The target was a bacterial protein containing a 4Fe-4S ferredoxin-type domain. The site considered here spanned several of its strands and the neighbouring loops, and the binder was a nanobody (VHH). All structures and binding effects described here were computed, and none was measured.

Target sequence: MSKNGILIDYQYCTGCRSCEVACRNEKKIPKDKWGIKMTEVGPFNVEGDKWEWNFVPVPTQLCDLCEDRLAKGEKAACALHCLGQCMEIGPIEELAKKAAEKGTRVAVFLP

Starting nanobody: ELQLVESGGGLVQAGGSLTVSCAASGRTFSILGMAWSRQAPGKERELVAGIFRSGNTKYADTVKGRFTISRDNAKNTLYLQMNSLKPEDTAMYYCAARAPSPYDPRRLEDYWGQGTQVTVSG

Backbone model:
């Protein structure tokens, strides 16, 4: 049986934190906890004018991949409210193929 | 267009202090983060300090405790307060900003100023 994960294409993440709020409201998570938490990586210089300067939403152990919403044919709360449209839930094998096609600044999480 | 102009560089004695400024103009409300970098002769450009839209800051280990980054959102100006300056802080200091492209709002781009020279003499 294929296990689900969440793909985060963070090359498009602007750090708006909509995913944090949407998840908290959907799952009734207390204000001092997160189902998904936006993190900041960098900034630092990689080479020449290239910089590492990214926002990465990271699911926590409180993330259940929005299984109840998906069962109703609805998008995960974090994905629905993501301004960069950077999140997808699905079978791990399919997400791994998509990550390889994207090639950069993409992560697949098993929360 | 988003533009960045640094100022405030100059010659300062070791142990002294200096503040450099970066004025941002154009699409300043779209800026997601700003940073100071520096490049000394014969060396690669390195991060000095960064500040995200959230207010979170990051400092290079070599300047931590001596330098302070801040941003005045009303004036769209980034500051770097440099204290206890050392000769090895001598460098061209560049202001950088990360913001969405005006041509493709899903693509993030980095914008740079032309730099301001800071020279620390013993």
């Amino acid at each position: 049986m294929s296990k689900n994960g969440i793909l985060i294409d963070y090359q498009y993440c602007t750090g708006c934190r909509s995913c944090e709020v949407a998840c908290r409201n959907e799952k009734k998570i207390p204000k001092d906890k997160w189902g998904i938490k936006m993190t900041e990586v960098g900034p630092f210089n990689v080479e020449g004018d290239k910089w590492e300067w990214n926002f990465v939403p990271v699911p926590t152990q409180l993330c259940d991949l929005c299984e109840d919403r998906l069962a109703k044919g609805e998008k995960a709360a974090c994905a629905l409210h993501c301004l960069g449209q950077c999140m997808e839930i699905g079978p791990i094998e399919e997400l791994a193929k998509k990550a390889a096609e994207k090639g950069t600044r993409v992560a697949v999480f098993l929360p | 267009e988003l533009q960045l102009v640094e100022s405030g560089g100059g010659l300062v004695q070791a142990g002294g202090s200096l503040t450099v400024s970066c004025a941002a103009s154009g699409r300043t409300f779209s800026i997601l983060g700003m940073a100071w970098s520096r490049q000394a002769p014969g060396k690669e450009r390195e991060l000095v300090a960064g500040i995200f839209r959230s207010g979170n800051t990051k400092y290079a280990d070599t300047v931590k405790g001596r330098f302070t980054i801040s941003r005045d959102n009303a004036k769209n100006t980034l500051y770097l307060q440099m204290n206890s300056l050392k000769p090895e802080d001598t460098a061209m200091y560049y202001c950088a900003a990360r913001a969405p492209s005006p041509y493709d709002p899903r693509r993030l781009e980095d914008y740079w100023g032309q730099g301001t020279q800071v020279t620390v003499s013993g």

Numbering runs sequentially along each chain and follows no antibody scheme. On the target, the site included strand residues E40, F44, W51, N54 and F55, and loop residues Y10 to T14, G42, P43, W53 and G84. Every substitution was made in the nanobody. The starting design, which served as the first running best, could not be placed reliably on the target.

Variant 1, F52→I in CDR2, underperformed the starting design in silico. An aromatic ring gave way to a smaller, branched side chain, but neither design had a dependable binding geometry, so contacts could not explain the result.

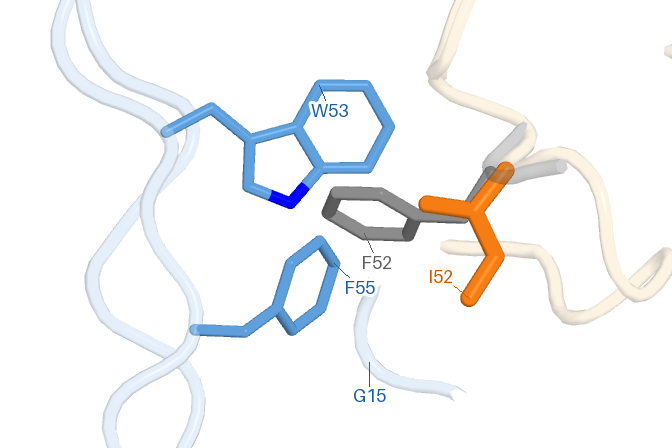
F52→I near target G15, W53 and F55, with the old binder laid onto the new pose, the old side chain gray, the new one orange and target residues blue. The close-ups each come from a single predicted structure, whose polar contacts are dashed; a bond that most other predictions lack is treated as absent in the text.

Variant 2 carried R106→I in CDR3 and was predicted to be deleterious. Exchanging a long cationic side chain for a hydrophobic one left the binding mode unresolved.

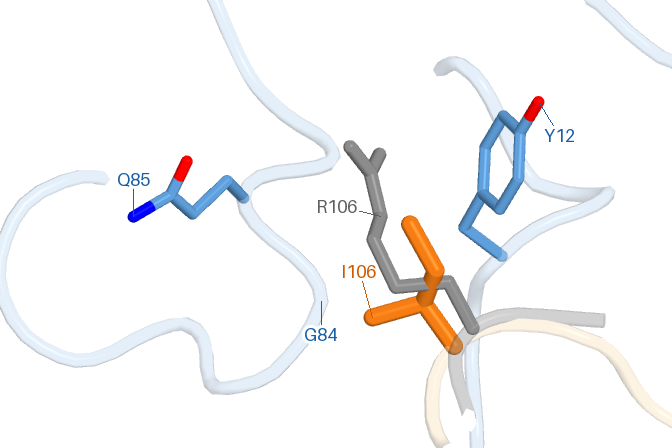
R106→I beside target Y12, G84 and Q85.

Variant 3 combined F52→K and K58→S in CDR2 with R98→W and R106→L in CDR3, a set expected to reduce affinity. It moved a positive charge within CDR2 and made CDR3 more hydrophobic, without yielding a credible complex.

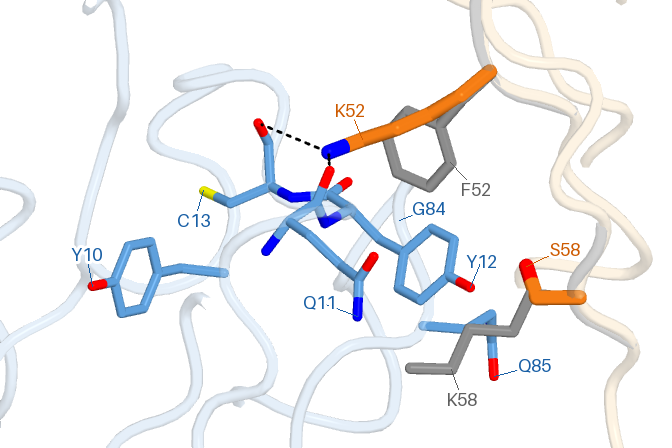
F52→K and K58→S near target Y10 to C13, G84 and Q85, with the old binder laid onto the new pose.

Variant 4, with L32→Y and A35→T in CDR1 and F52→S and K58→E in CDR2, underperformed in silico. The substitutions added hydroxyl groups and reversed a charge. Placement remained uncertain, and no single change could be blamed.

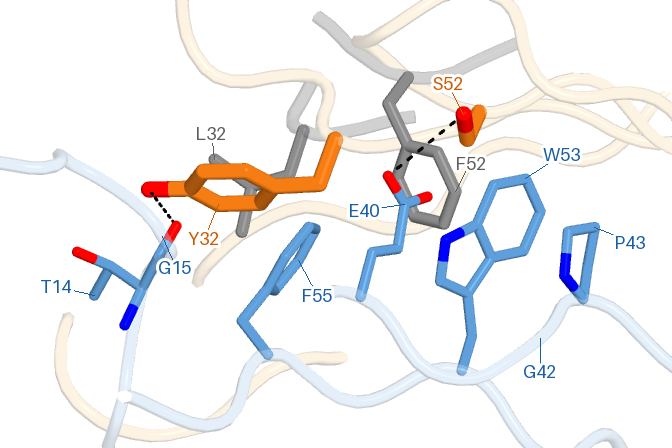
F52→S and L32→Y among target T14, E40, P43, W53 and F55.

In variant 5, R98→S was predicted to be deleterious. It removed a long, charged side chain from the base of CDR3, but there was no trustworthy interface in which to interpret the loss.

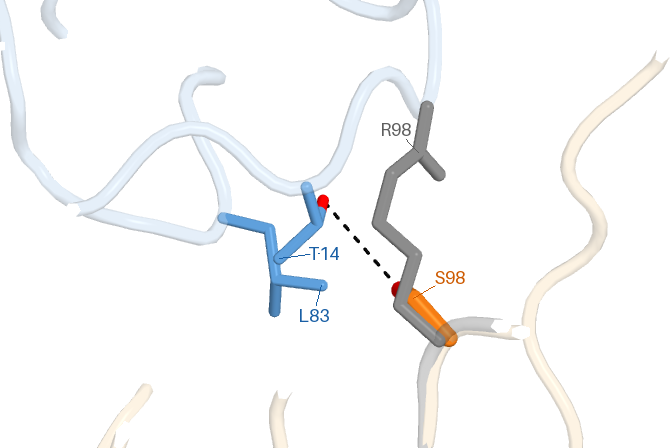
R98→S near target T14 and L83, with the old binder superposed on the new pose.

Variant 6 introduced G33→Y in CDR1 and was expected to reduce affinity. Replacing glycine adds bulk and restricts the backbone, though the unsettled pose could not show whether either mattered.

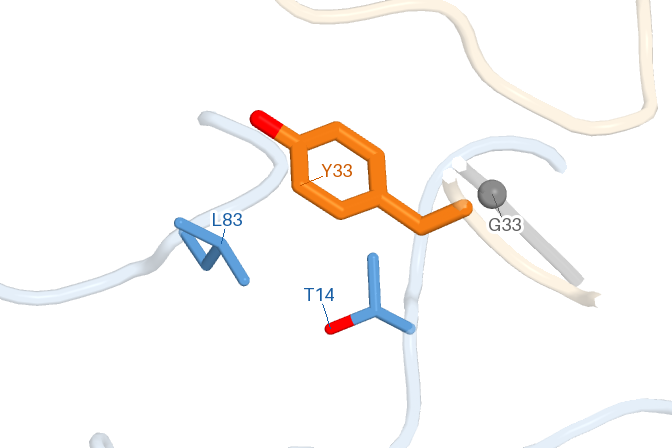
G33→Y near target T14 and L83, with the old binder superposed on the new pose.

Variant 7, S54→V in CDR2, underperformed in silico. Valine removed a hydroxyl capable of hydrogen bonding, and again no contacts could be assigned. The starting design remained the running best.

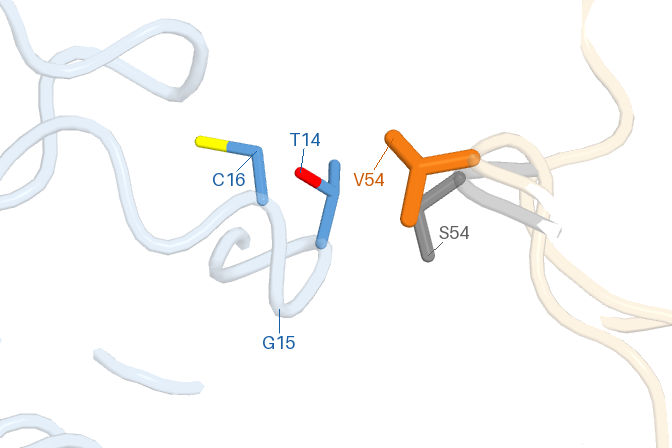
S54→V near target T14, G15 and C16, with the old binder laid onto the new pose.

Variant 8 joined K58→R in CDR2 with P105→R and L108→K in CDR3, and was expected to enhance affinity. The nanobody now adopted a defined pose. Its K108 hydrogen-bonded to the backbone of target C13, which a leucine side chain cannot do. The new arginines were more peripheral: R58 grazed target G42 and P43, and R105 just reached target T14. The lysine's bond was a plausible contributor, but its effect was not isolated. All three substitutions were carried forward.

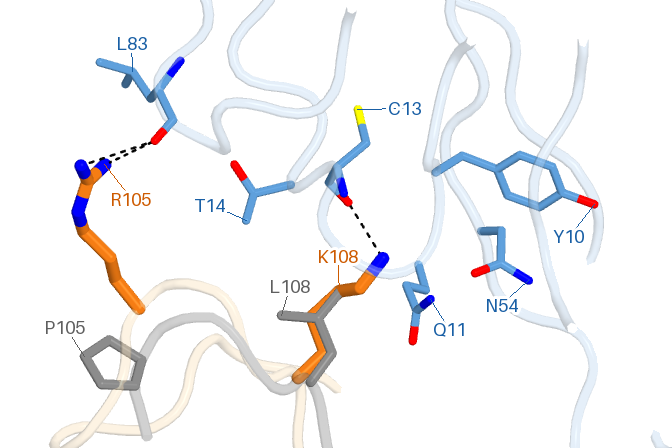
L108→K and P105→R with target Y10, Q11, C13, T14, N54 and L83.

Variant 9 carried M34→D in CDR1 and R98→N, R105→K and R106→K in CDR3, and was predicted to be strongly deleterious. In the running best, binder R98 lay against target W53 and hydrogen-bonded to its backbone, while binder M34 brushed the same tryptophan. Binder R106 rested on target Y12 and bonded to the backbone of target G84. The variant lost the defined pose. Shortening residue 98 and placing a carboxylate near an aromatic surface may both have contributed.

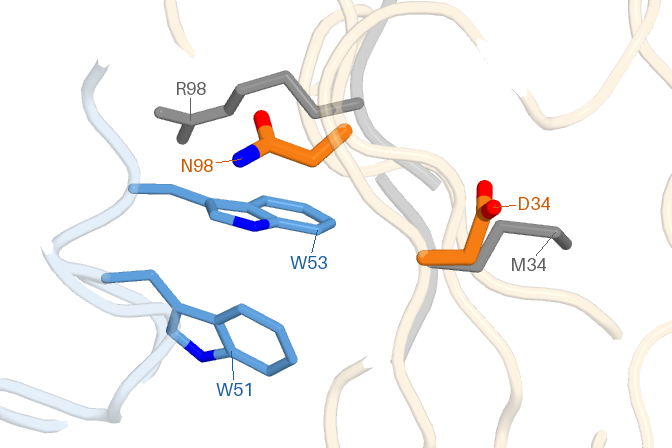
R98→N and M34→D near target W51 and W53, with the variant laid onto the earlier design's pose.

Variant 10, with A35→F, S54→W and R105→W across the three CDRs, underperformed by a wide margin in silico. Binder A35 had fitted against target W51 and W53, and binder S54 had hydrogen-bonded to target E40. With the large aromatics in place, no reliable pose remained. Crowding where small residues had sat was a reasonable inference.

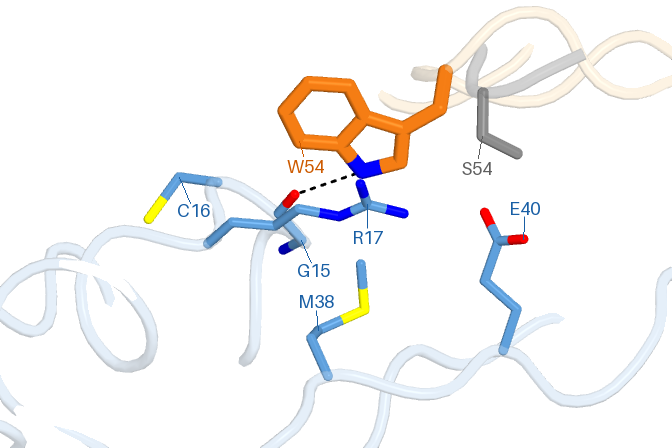
S54→W among target G15, C16, R17, M38 and E40.

Variant 11 tested L32→Y alone, which was expected to reduce affinity. This CDR1 leucine had nestled against target T14 and F55, whereas the tyrosine variant could not be placed with confidence. The space may have suited a compact aliphatic group better than a longer, rigid phenol.

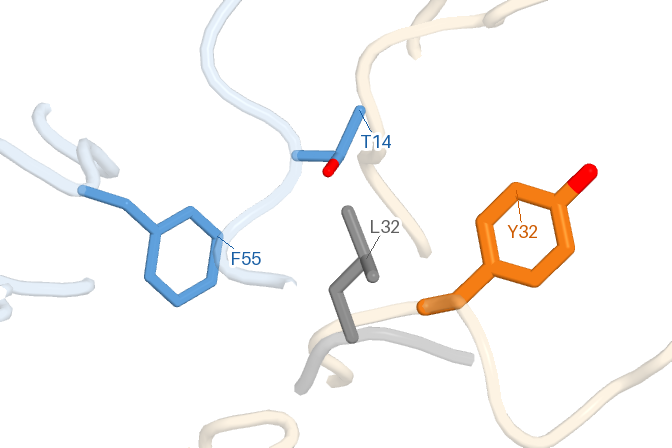
L32→Y beside target T14 and F55.

Variant 12 brought together F29→S in CDR1, F52→W in CDR2, and P100→Y and D110→Y in CDR3, and was predicted to be beneficial. Binder W52 kept the phenylalanine's contacts with target E40, G42, P43, W53 and F55, extended them to V41 and N54, and hydrogen-bonded to the G42 backbone. An indole offers both a broader face and an NH donor, which appeared to suit this mix of aromatic rings and exposed backbone.

In CDR3, Y100 lay against target T14 and bonded to its backbone, where proline had made only glancing contact. Binder D110 had scarcely reached target W53, but Y110 met both target W51 and W53 and bonded to the W51 backbone. Binder residue 29 had no persistent contact before or after. Elsewhere, binder R58 gained a bond to the target P43 backbone and contact with F44, and binder A96 met target W53. Binder L32 lost target T14, and binder A35 lost target W51. All four substitutions entered the running best, with their individual shares unknown.

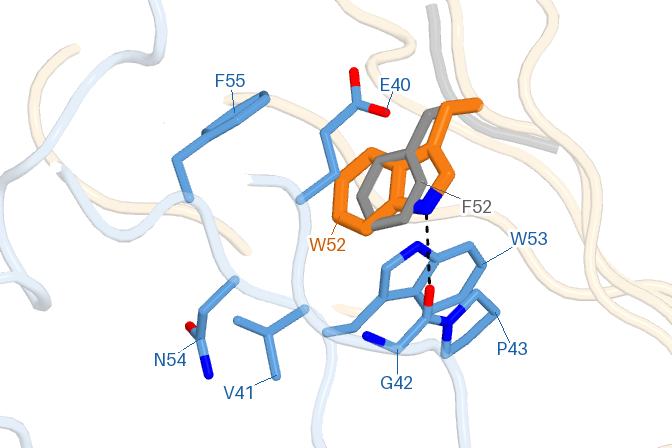
F52→W against target E40 to P43 and W53 to F55.

In variant 13, R98→K was expected to reduce affinity sharply. The arginine had lain along target W53 and hydrogen-bonded to its backbone and to target N54. Lysine preserved the charge, yet the pose became unreliable. Charge alone therefore seemed insufficient, and the flat guanidinium group, able to cover a ring while donating hydrogen bonds, probably mattered.

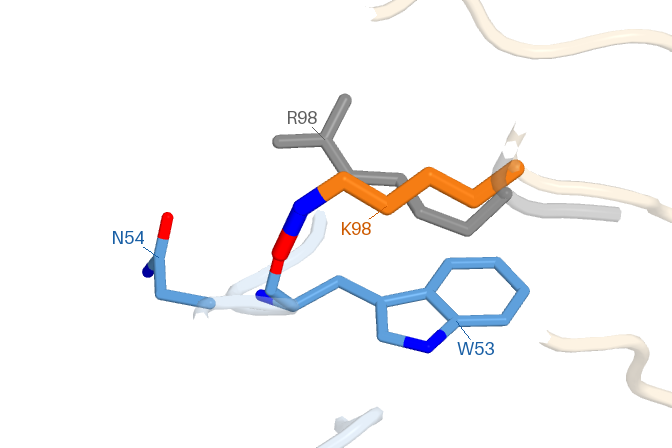
R98→K beside target W53 and N54.

Variant 14, Y100→L in CDR3, outperformed the running best in silico. Leucine stayed against target T14 but gave up the backbone hydrogen bond, while binder R107 gained a bond to target Q11. The tyrosine's bond was evidently dispensable, and a smaller side chain may have let the loop settle more favorably. L100 was carried forward.

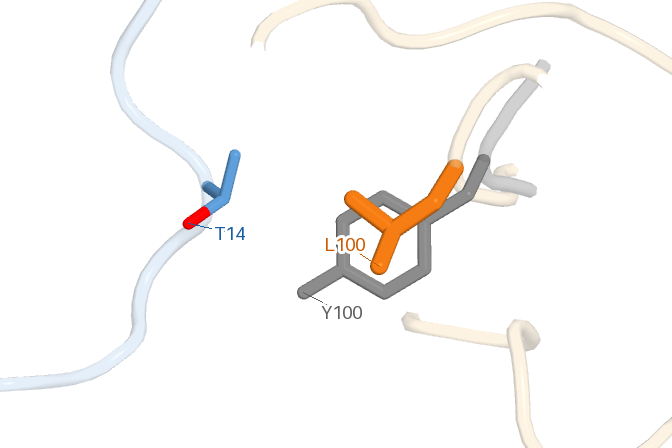
Y100→L next to target T14.

Variant 15 combined W52→M in CDR2 with R98→Y, R106→G and Y110→T in CDR3, and was predicted to be highly deleterious. Binder M52 reached only target W53 and F55, G106 hardly met target Y12, and T110 retained only nonpolar contact with target W51. Binder S54 and N56 also lost their bonds to target E40. Binder Y98 reproduced the arginine's contacts, so the damage may have come mainly from the three smaller side chains. New contacts by binder A35, R58 and R105 did not compensate.

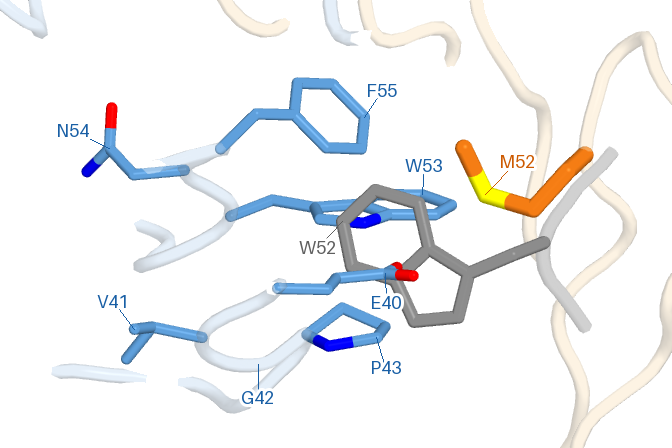
W52→M against target E40 to P43 and W53 to F55.

Variant 16, with W52→F and R58→H in CDR2 and L100→P and Y110→N in CDR3, underperformed in silico. Binder F52 lost target V41, N54 and the bond to the G42 backbone. Binder H58 bonded to that backbone but no longer reached target P43 or F44. In CDR3, P100 left target T14, N110 kept target W53 but lost W51, and R107 disengaged from target Q11 and Y12. The cost probably reflected thinner contact across both loops.

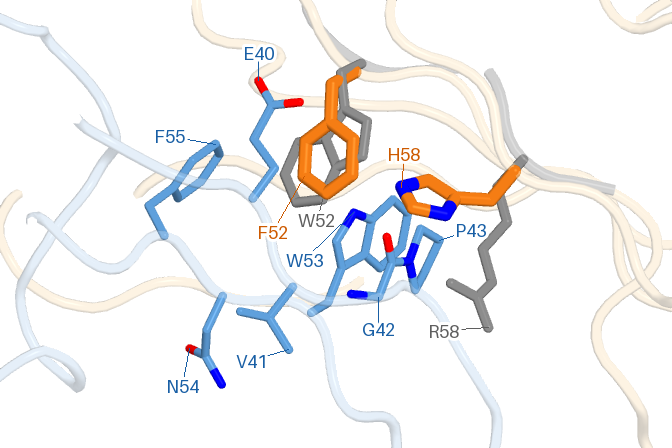
W52→F and R58→H with target E40 to P43 and W53 to F55.

Variant 17 carried S54→Y and N56→H in CDR2 with Y110→N in CDR3, and was expected to reduce affinity greatly. Binder S54 and N56 had both hydrogen-bonded to target E40. Y54 instead reached target R17 and the G15 backbone, and H56 only skimmed target E40. Binder N110 again lost target W51, while binder W52 lost target V41 and binder R58 lost target P43. Depriving the carboxylate of its small polar partners was a likely cost, though it could not be separated from the change at position 110.

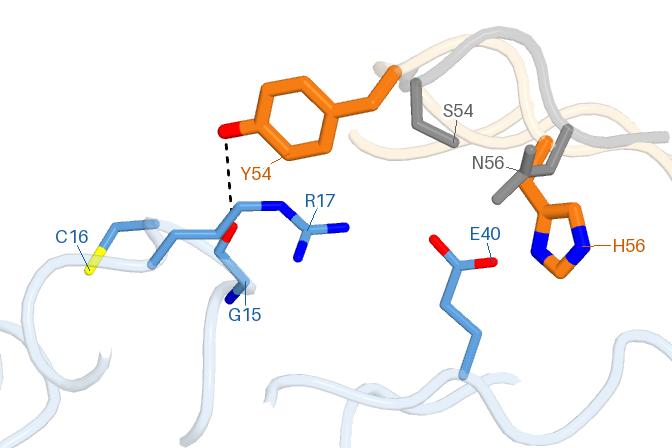
S54→Y and N56→H near target G15, C16, R17 and E40.

The best design overall was variant 14, which differed from the start by F29→S, F52→W, K58→R, P100→L, P105→R, L108→K and D110→Y. It far outperformed the starting design in silico, and its interface was predicted with moderate confidence.

Final nanobody: ELQLVESGGGLVQAGGSLTVSCAASGRTSSILGMAWSRQAPGKERELVAGIWRSGNTRYADTVKGRFTISRDNAKNTLYLQMNSLKPEDTAMYYCAARALSPYDRRRKEYYWGQGTQVTVSG

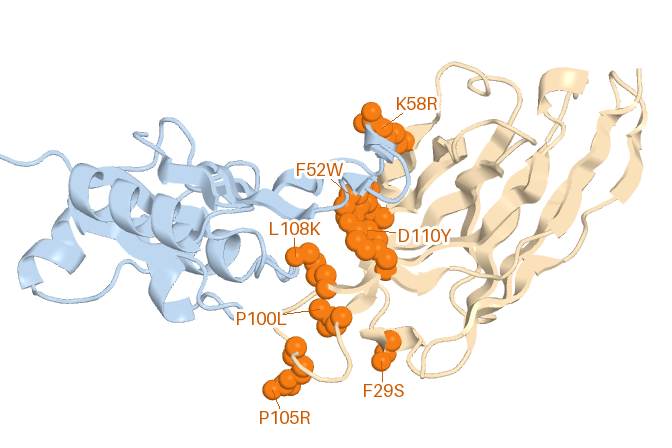
The whole final complex, with the target pale blue, the binder pale orange and side chains that differ from the start as orange spheres.

Taken together, the predictions favored a binder that covered target W51, W53 and F55 while hydrogen-bonding to nearby backbone. Flat side chains with polar groups did this best: tryptophan at binder position 52, arginine at 98 and tyrosine at 110. Of these, only the arginine was tested alone against a defined pose. In CDR2, the models favored small polar residues at 54 and 56 for target E40, and arginine at 58 along target G42 to F44. In CDR3, they preferred leucine to tyrosine at 100 beside target T14, with long basic residues at 106 to 108 engaging target Q11 to C13. Framework residues S37 and L47 added cover over target W51.

The predictions argued against lysine at binder position 98 and tyrosine at 32. On the weaker evidence of combined substitutions, they also disfavored bulky aromatics at 35 and 54, and smaller side chains at 52, 106 and 110.